# Mutations in a minibinder against a bacterial CRM domain-containing protein

The target was a bacterial CRM domain-containing protein.

Target sequence: MTGKQKRFLRALASTMPAVVMIGKGGLEDAVIDSARAAITARELIKVKVLNNAPVDPEETFEELADMLGAELVQVIGHNGVLYKAKKDPKIILPR

Starting binder: GHRIIIEKENVTKKEFVDELEKVLKENGFEDEEVFSKIREKAKNEEDGEDSDIDPYYANEDIEYIAYYGNKKGGKEKELRIELER

Predicted starting complex, target first:
Amino acid sequence: MTGKQKRFLRALASTMPAVVMIGKGGLEDAVIDSARAAITARELIKVKVLNNAPVDPEETFEELADMLGAELVQVIGHNGVLYKAKKDPKIILPR
Amino acid sequence: GHRIIIEKENVTKKEFVDELEKVLKENGFEDEEVFSKIREKAKNEEDGEDSDIDPYYANEDIEYIAYYGNKKGGKEKELRIELER
């Protein structure tokens, strides 16, 4: 993924709320399933690690991205932005 | 390119907004619509343990990435502003 494409995705994600929350249970199956459903439907999602979660945000987002086969576009504070294109992409990346 | 990074701890939401606008203005970026959106986002975000503000902007001349929220692994509020030209 090019820097231009990442900037495009970051700009798009900056207007979005987190739709997946990682709390006390950490990266448990229910959370992973929720993230998989969300990224499959939306291609681009924001995930937040809540303050009470016993996990490191960056490490957790890297692990989640690997599990989903997604690109980790941005980590900022407790938020991570994940991207996975569909076979017929809804989000059209700049060339 | 030229890159500026500003980090501060134990800051308020108002201090974050003021600092972000100041840094942008000092570096030649004065887009009132962008400032208005930053202020509106800050006004609408209630303070809380998990609250945060993560504005972003990019065009052909400038990119900024900004954050107000908890430190990694902590509960103190911090700001980080990264500006690249």
């Amino acid at each position: 993924m090019t820097g231009k494409q990442k900037r495009f995705l970051r700009a798009l994600a900056s207007t979005m709320p987190a739709v997946v929350m990682i709390g006390k249970g950490g990266l448990e199956d229910a959370v992973i399933d929720s993230a998989r459903a969300a990224i499959t439907a939306r291609e681009l999602i924001k995930v937040k690690v809540l303050n009470n979660a016993p996990v490191d945000p960056e490490e957790t987002f890297e692990e989640l991205a690997d599990m989903l086969g997604a690109e980790l576009v941005q980590v900022i504070g407790h938020n991570g932005v994940l991207y996975k294109a569909k076979k017929d992409p809804k989000i059209i990346l700049p060339r | 390119g030229h890159r500026i990074i500003i980090e501060k701890e134990n800051v308020t939401k108002k201090e974050f907004v003021d600092e972000l606008e100041k840094v942008l203005k000092e570096n030649g970026f004065e887009d009132e619509e962008v400032f208005s959106k930053i202020r509106e986002k800050a006004k609408n975000e209630e303070d809380g343990e998990d609250s945060d503000i993560d504005p972003y902007y990019a065009n052909e001349d400038i990119e900024y990435i900004a954050y107000y929220g908890n430190k990694k692994g902590g509960k103190e509020k911090e700001l980080r502003i990264e500006l690249e030209r």

All structures and binding effects described here, however plausible, were computed and not measured.

## Design 1: Y67I

Introducing Y67I was predicted to lower binding sharply. In the starting design, Tyr67 on the binder's third strand lay against target Ile76 and Gly77. With isoleucine there, no reliable complex emerged. Glycine leaves its backbone exposed, and a flat ring probably covered that surface better than a shorter, branched side chain could. The starting design remained the parent.

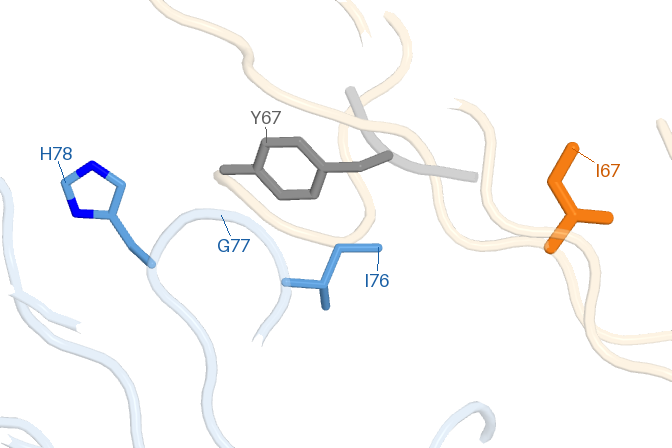
Y67I laid onto the parent's pose near target Ile76, Gly77 and His78, with the old side chain gray, the new one orange and target residues blue. Throughout, dashed lines are the polar contacts of just the one model drawn; the discussion ignores those that don't recur across predictions.

## Design 2: K72Y

The predicted effect of K72Y on binding was favorable. The binder's loop residue Lys72 had formed a salt bridge with target Asp56. Tyrosine instead rested against target Val55, Asp56 and Pro57 and hydrogen-bonded to the backbone of Val55 and Asp56. Elsewhere, binder Asn70 gained a backbone hydrogen bond to target His78, while binder Glu63 lost its salt bridge to target Arg7. The broader contact apparently outweighed the lost charge pairs, and this design became the parent.

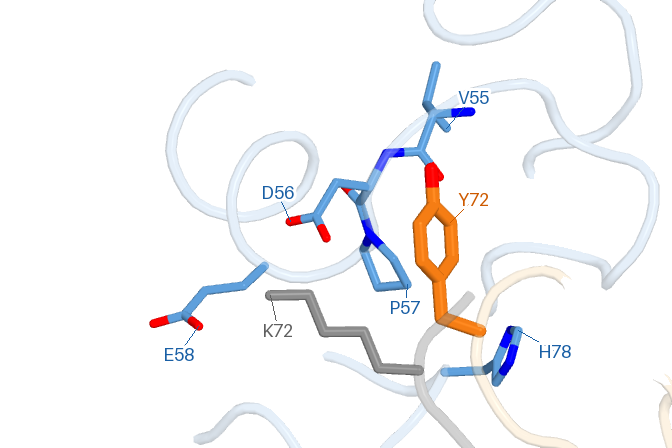
K72Y beside target Val55, Asp56, Pro57 and His78.

## Design 3: Y56W and Y67V

With Y56W and Y67V in place, the binder was expected to bind much worse. Its Tyr56, on the second strand, had sat against Arg10 and Ala11 of a target helix, while Tyr67 covered target Ile76 and Gly77. The variant could not be placed with confidence. Tryptophan may have been too bulky, or valine too short, much like the earlier isoleucine. Neither was kept.

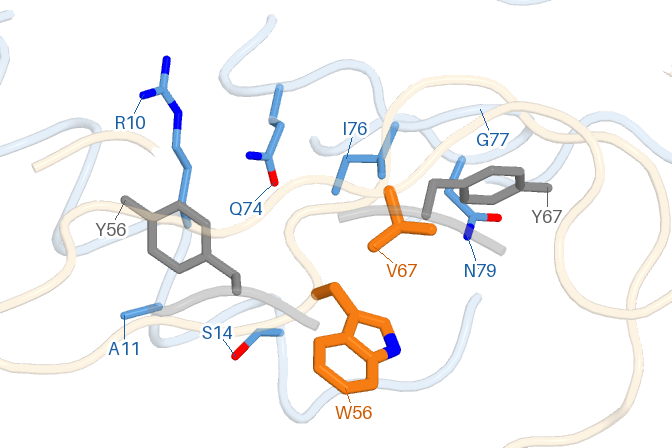
Y56W and Y67V overlaid on the parent's pose, with target Arg10, Ala11, Ile76 and Gly77.

## Design 4: A58G

Introducing A58G greatly lowered predicted binding. The methyl group of Ala58, on the binder's second strand, had touched target Arg7, and without it the binding geometry became uncertain. Glycine both removes that packing surface and tends to destabilize strands, so either effect could have contributed. Alanine stayed.

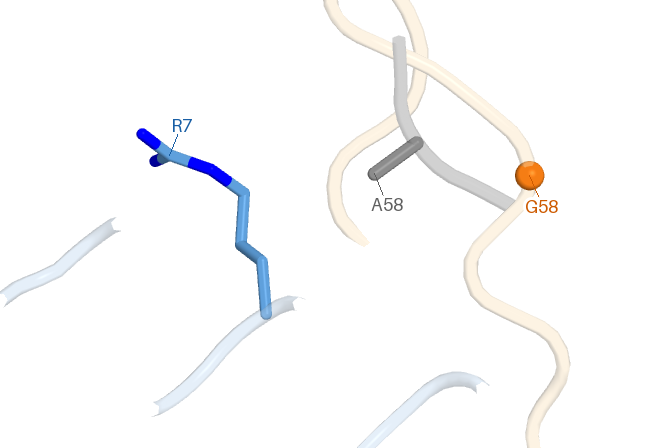
A58G superimposed on the parent's pose next to target Arg7.

## Design 5: D54N and Y56D

The computed effect of D54N with Y56D was strongly unfavorable. Binder Asp54, in a loop, had made a salt bridge to target Lys46 and a hydrogen bond to target Asn79. Asparagine removed its charge, while aspartate at 56 removed the ring lying on target Arg10 and Ala11. No convincing complex resulted, so offering an acid to that arginine did not appear to compensate. The parent was unchanged.

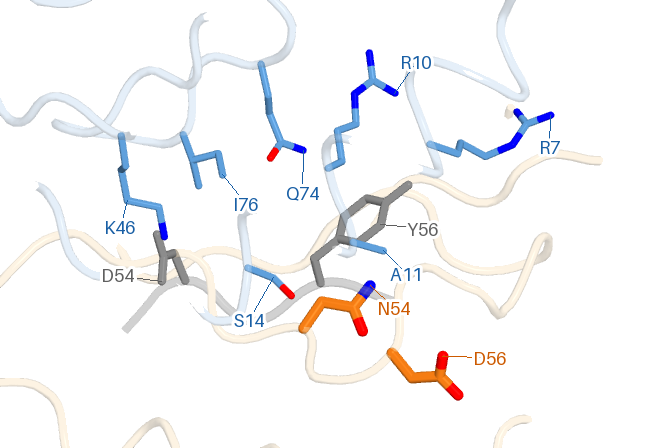
D54N and Y56D laid onto the parent's pose near target Arg10, Ala11 and Lys46.

## Design 6: D52E and Y72L

With D52E and Y72L in place, the binder was predicted to bind far worse. Glu52 kept the aspartate's salt bridge to target Lys48 and hydrogen bond to target Asn79, while Leu72 retained only the tyrosine's contact with target Pro57. Binder Tyr67 gained a hydrogen bond to target His78, but binder Glu49 let go of target Asn51, and binder Asp50 lost its backbone hydrogen bond to target Lys48. The longer acid may have kept its partners by displacing the surrounding loop. The pair was discarded.

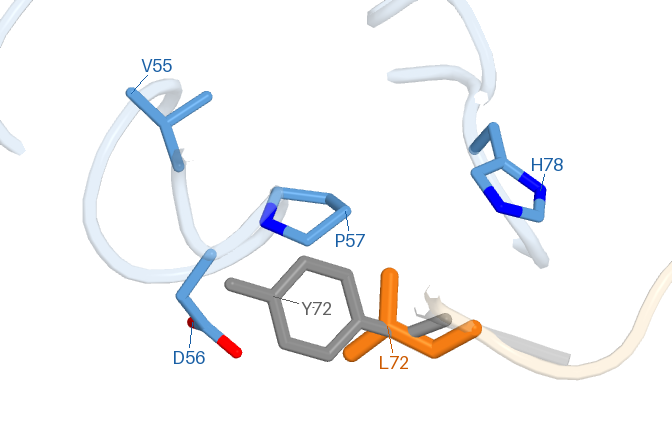
Y72L near target Val55, Asp56, Pro57 and His78.

## Design 7: E49P and Y72L

Introducing E49P with Y72L raised predicted binding. Pro49 gave up the glutamate's hydrogen bond to target Asn51 but still leaned on that residue, possibly stiffening the binder's loop. Leu72 again kept only the contact with target Pro57, and binder Gly73 gained a backbone hydrogen bond to target Asn51.

Both mutations were carried forward. Since Y72L appeared here and in Design 6, the difference lay with its partners: D52E may have hurt, E49P may have helped, or both.

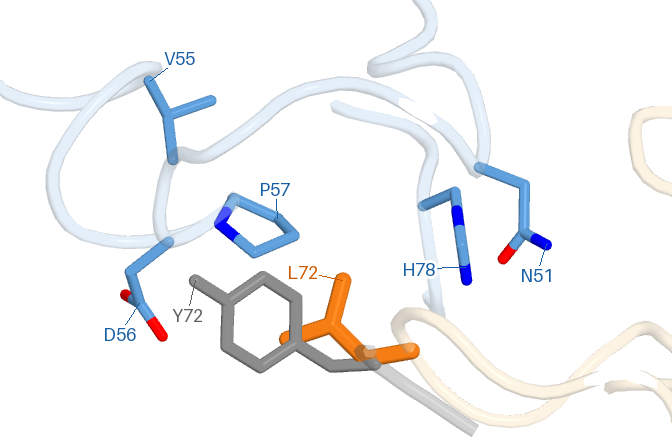
Y72L with target Asn51, Pro57 and His78.

## Design 8: D52L and D54Q

D52L with D54Q was highly unfavorable for modelled binding. The binder's aspartates had paired with target Lys48 and Lys46, respectively, and both hydrogen-bonded to target Asn79; Asp54 also touched target Ile76. The variant had no dependable bound arrangement and was dropped. Neutral replacements probably left this positively charged patch without suitable partners.

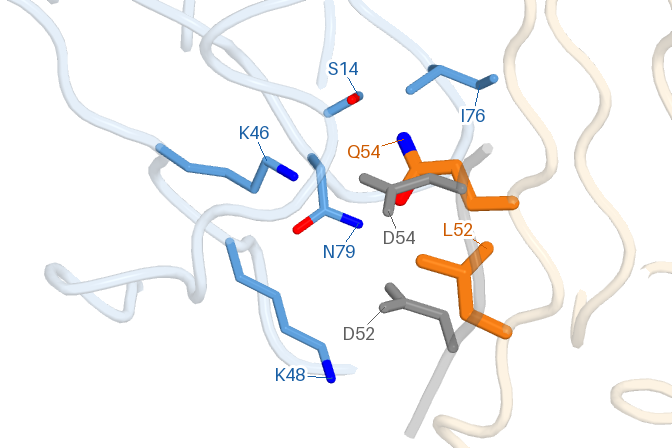
D52L and D54Q near target Lys46, Lys48, Ile76 and Asn79.

## Design 9: E63D

With E63D in place, the binder was expected to bind much more weakly. Glu63, on its third strand, had rested against target Arg7 and formed a salt bridge with target Arg10. Aspartate made no lasting contact, although binder Tyr56 gained a backbone hydrogen bond to target Ser14. Because the charge was unchanged, the likely problem was reach, aspartate being a methylene shorter. Glutamate was retained.

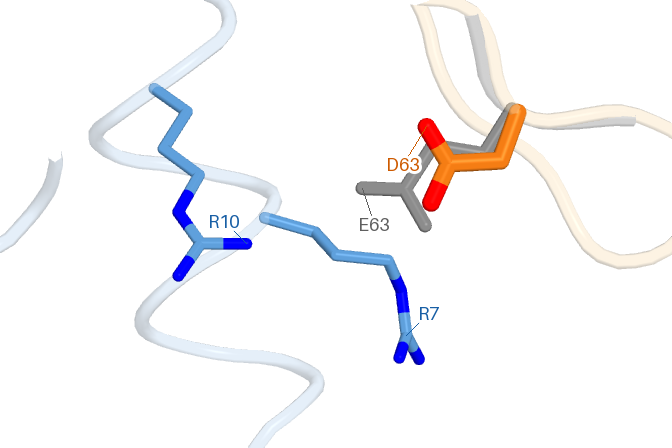
E63D beside target Arg7 and Arg10.

## Design 10: D54Y and E63Y

Introducing D54Y and E63Y was predicted to weaken binding severely. The mutations removed the binder acids that had paired with target Lys46 and Arg10, and the complex could no longer be modelled reliably. Lost charge and added bulk were both plausible causes, with neither position singled out. The parent stood.

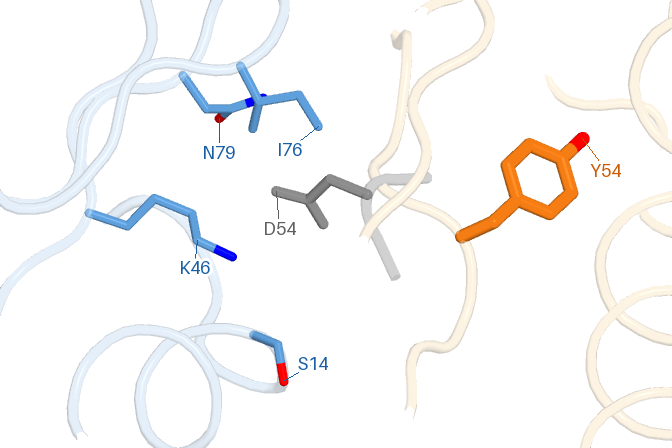
D54Y among target Ser14, Lys46, Ile76 and Asn79.

## Design 11: Y56F and K71L

The predicted effect of Y56F with K71L was very unfavorable. Binder Tyr56 had lain against target Arg10 and Ala11, whereas binder Lys71 only grazed target Asn51 and His78. The variant found no trustworthy placement and was not kept. Those contacts did not explain so large a drop, since phenylalanine preserved the ring.

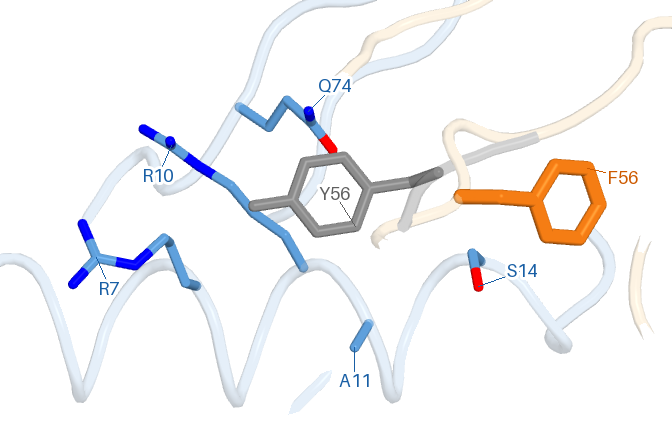
Y56F overlaid on the parent's pose by target Arg7, Arg10, Ala11 and Ser14.

## Design 12: D54W and G73Q

With D54W and G73Q in place, computed binding was far worse. Trp54 spread over target Lys46, Gln74, Ile76 and Asn79, but lost the aspartate's salt bridge to Lys46 and hydrogen bond to Asn79. Binder Gln73 kept the backbone hydrogen bond to target Asn51 and also bonded to the backbone of target Ala53. Extra packing seemingly could not replace the charge pair, though losing a flexible loop glycine may also have mattered. Neither mutation went forward.

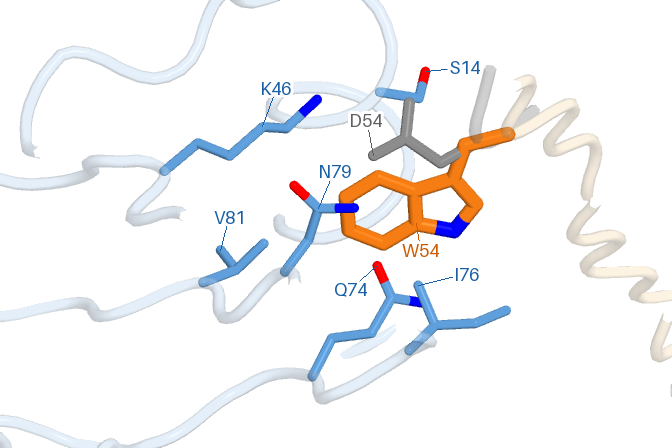
D54W against target Lys46, Gln74, Ile76 and Asn79.

## Design 13: I65S

Introducing I65S was predicted to raise binding. Ile65, on the binder's third strand, had pressed against target Ile76, while serine only brushed target Gln74 and Ile76. However, binder Tyr67 now reached target His78, and binder Leu72 reached target Asn51. The smaller side chain may have let its neighbors settle closer to the target. This design became the parent.

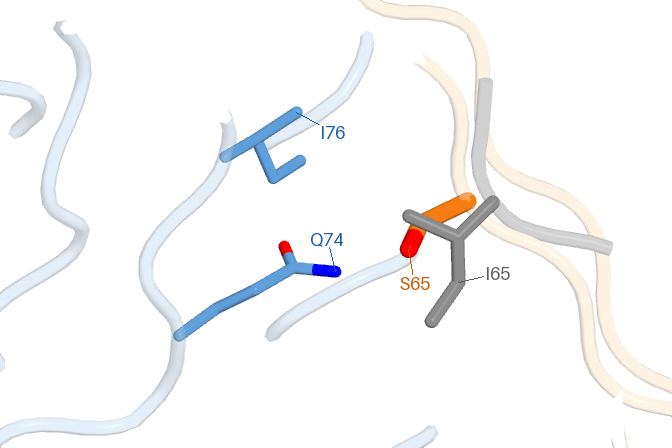
I65S next to target Gln74 and Ile76.

## Design 14: E45T and G74S

E45T with G74S had a favorable effect on predicted binding. Binder loop position 45 made no persistent target contact before or after, and Ser74 kept the backbone hydrogen bond that glycine had made to target Asn51. Binder Ser65 now packed against target Ile76. The contacts offered little further explanation, although serine might have restrained the loop. Both mutations joined the parent.

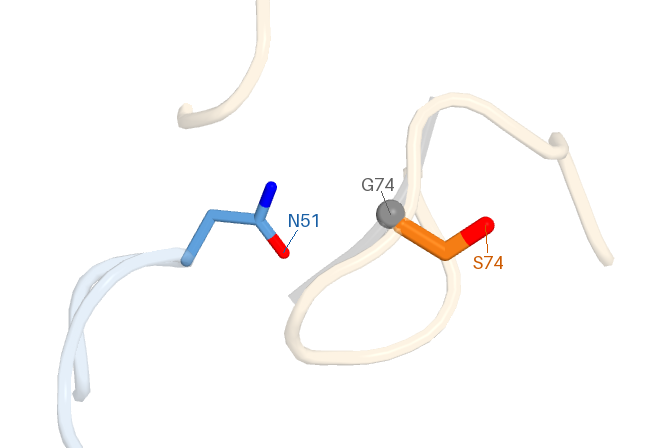
G74S beside target Asn51.

## Design 15: P49Q and L72Q

With P49Q and L72Q in place, the binder was predicted to bind much worse. Gln72 kept leucine's contacts with target Asn51, Pro57 and His78, adding hydrogen bonds to His78 and to the target backbone at Leu50, Asn51 and Ala53. Binder Tyr67 also bonded to His78.

Meanwhile, Gln49 lost proline's contact with target Asn51, and binder Asp50 lost its hold on target Lys48, Leu50 and Asn51. Releasing that loop probably cost more than the new hydrogen bonds repaid, especially as polar groups must shed water to form them. The pair was dropped.

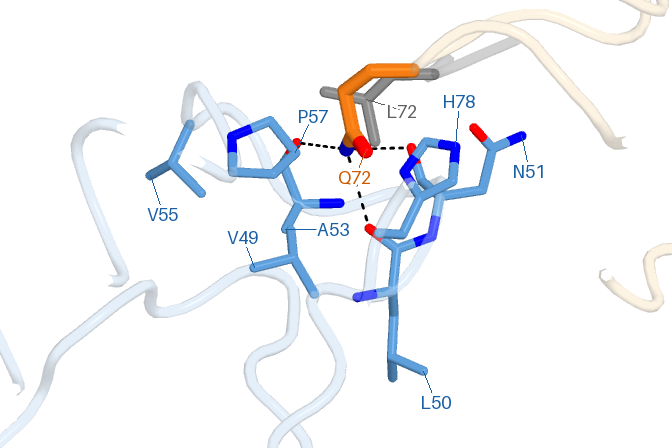
L72Q among target Leu50, Asn51, Ala53, Pro57 and His78.

## Design 16: D52N

Introducing D52N lowered predicted binding steeply. Asparagine still hydrogen-bonded to target Lys48, but the salt bridge and the bond to target Asn79 were gone. Binder Asp54 and Ser65 also came away from target Ile76, and binder Tyr67 from target His78. Since asparagine is nearly the same size as aspartate, this pointed to the charged carboxylate as an anchor for the wider interface. Asp52 stayed.

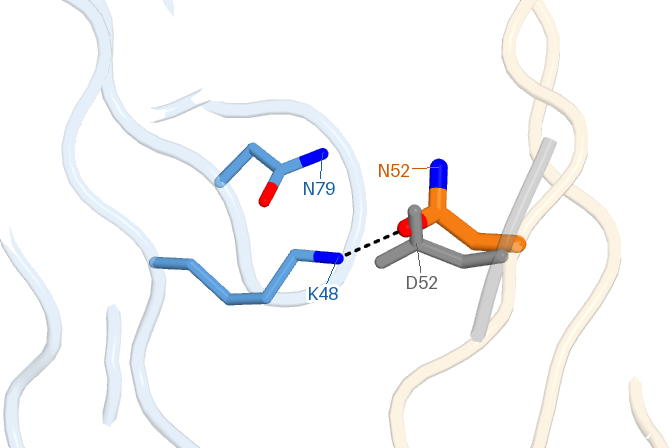
D52N with target Lys48 and Asn79.

## Design 17: S51D and E78Y

The computed effect of S51D with E78Y was favorable for binding. Neither original binder residue had steadily touched the target. Asp51 did not either, and Tyr78, on the fourth strand, only skimmed target Gly77 and His78. The contacts left the gain largely unexplained, though a more acidic loop might have suited the target's lysines at a distance. Both mutations were kept.

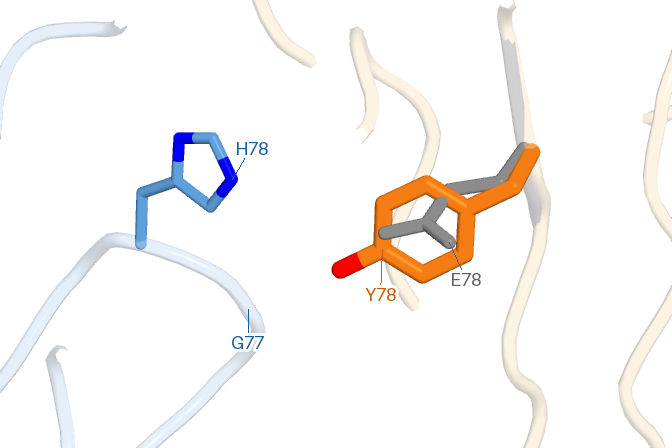
E78Y near target Gly77 and His78.

## The best design and what this target wanted

Design 17 was the best overall, with a confidently modelled interface and predicted binding far better than at the start. It carried E45T, E49P, S51D, I65S, K72L, G74S and E78Y.

Final binder: GHRIIIEKENVTKKEFVDELEKVLKENGFEDEEVFSKIREKAKNTEDGPDDDIDPYYANEDIEYSAYYGNKLGSKEKYLRIELER

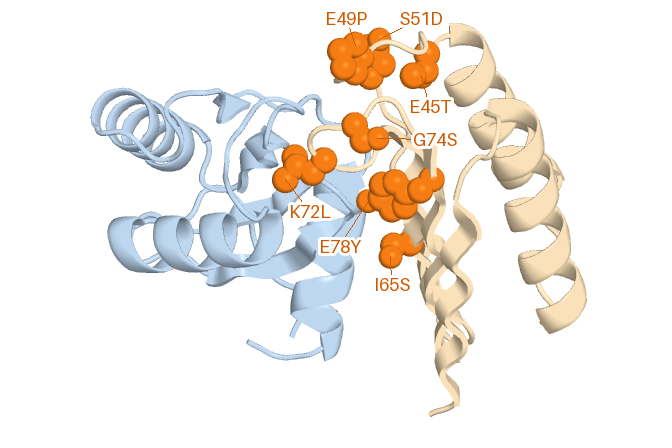
The whole final complex, with the target pale blue, the binder pale orange and side chains that differ from the start as orange spheres.

The predictions favored acids of a particular length opposite the target's basic residues: binder Asp52 for target Lys48, Asp54 for Lys46, and the longer Glu63 for Arg10. Both aspartates also hydrogen-bonded to target Asn79.

For packing, they favored keeping binder Tyr56 and Ala58 against the target helix bearing Arg7, Arg10 and Ala11. Binder Tyr67 supplied a ring over target Ile76, Gly77 and His78, and nearby position 65 did better with a small serine than with isoleucine.

Around target Asn51, the preferred arrangement had binder Pro49 and Asp50 in one loop, and Leu72 plus backbone hydrogen bonds from Gly73 and Ser74 in another, with the backbone of binder Asn70 holding target His78. Tyrosine and leucine at 72 both appeared in improved designs, each resting on target Pro57.

The predictions argued most directly against neutralizing Asp52, shortening Glu63, putting glycine at 58 or replacing Tyr67 with isoleucine. Every design that changed binder Asp54 or Tyr56 also fared badly, though always alongside another mutation. Added hydrogen bonds or bulk did not rescue predicted binding in designs where the loop from Asp50 to Asp54 lost its polar contacts.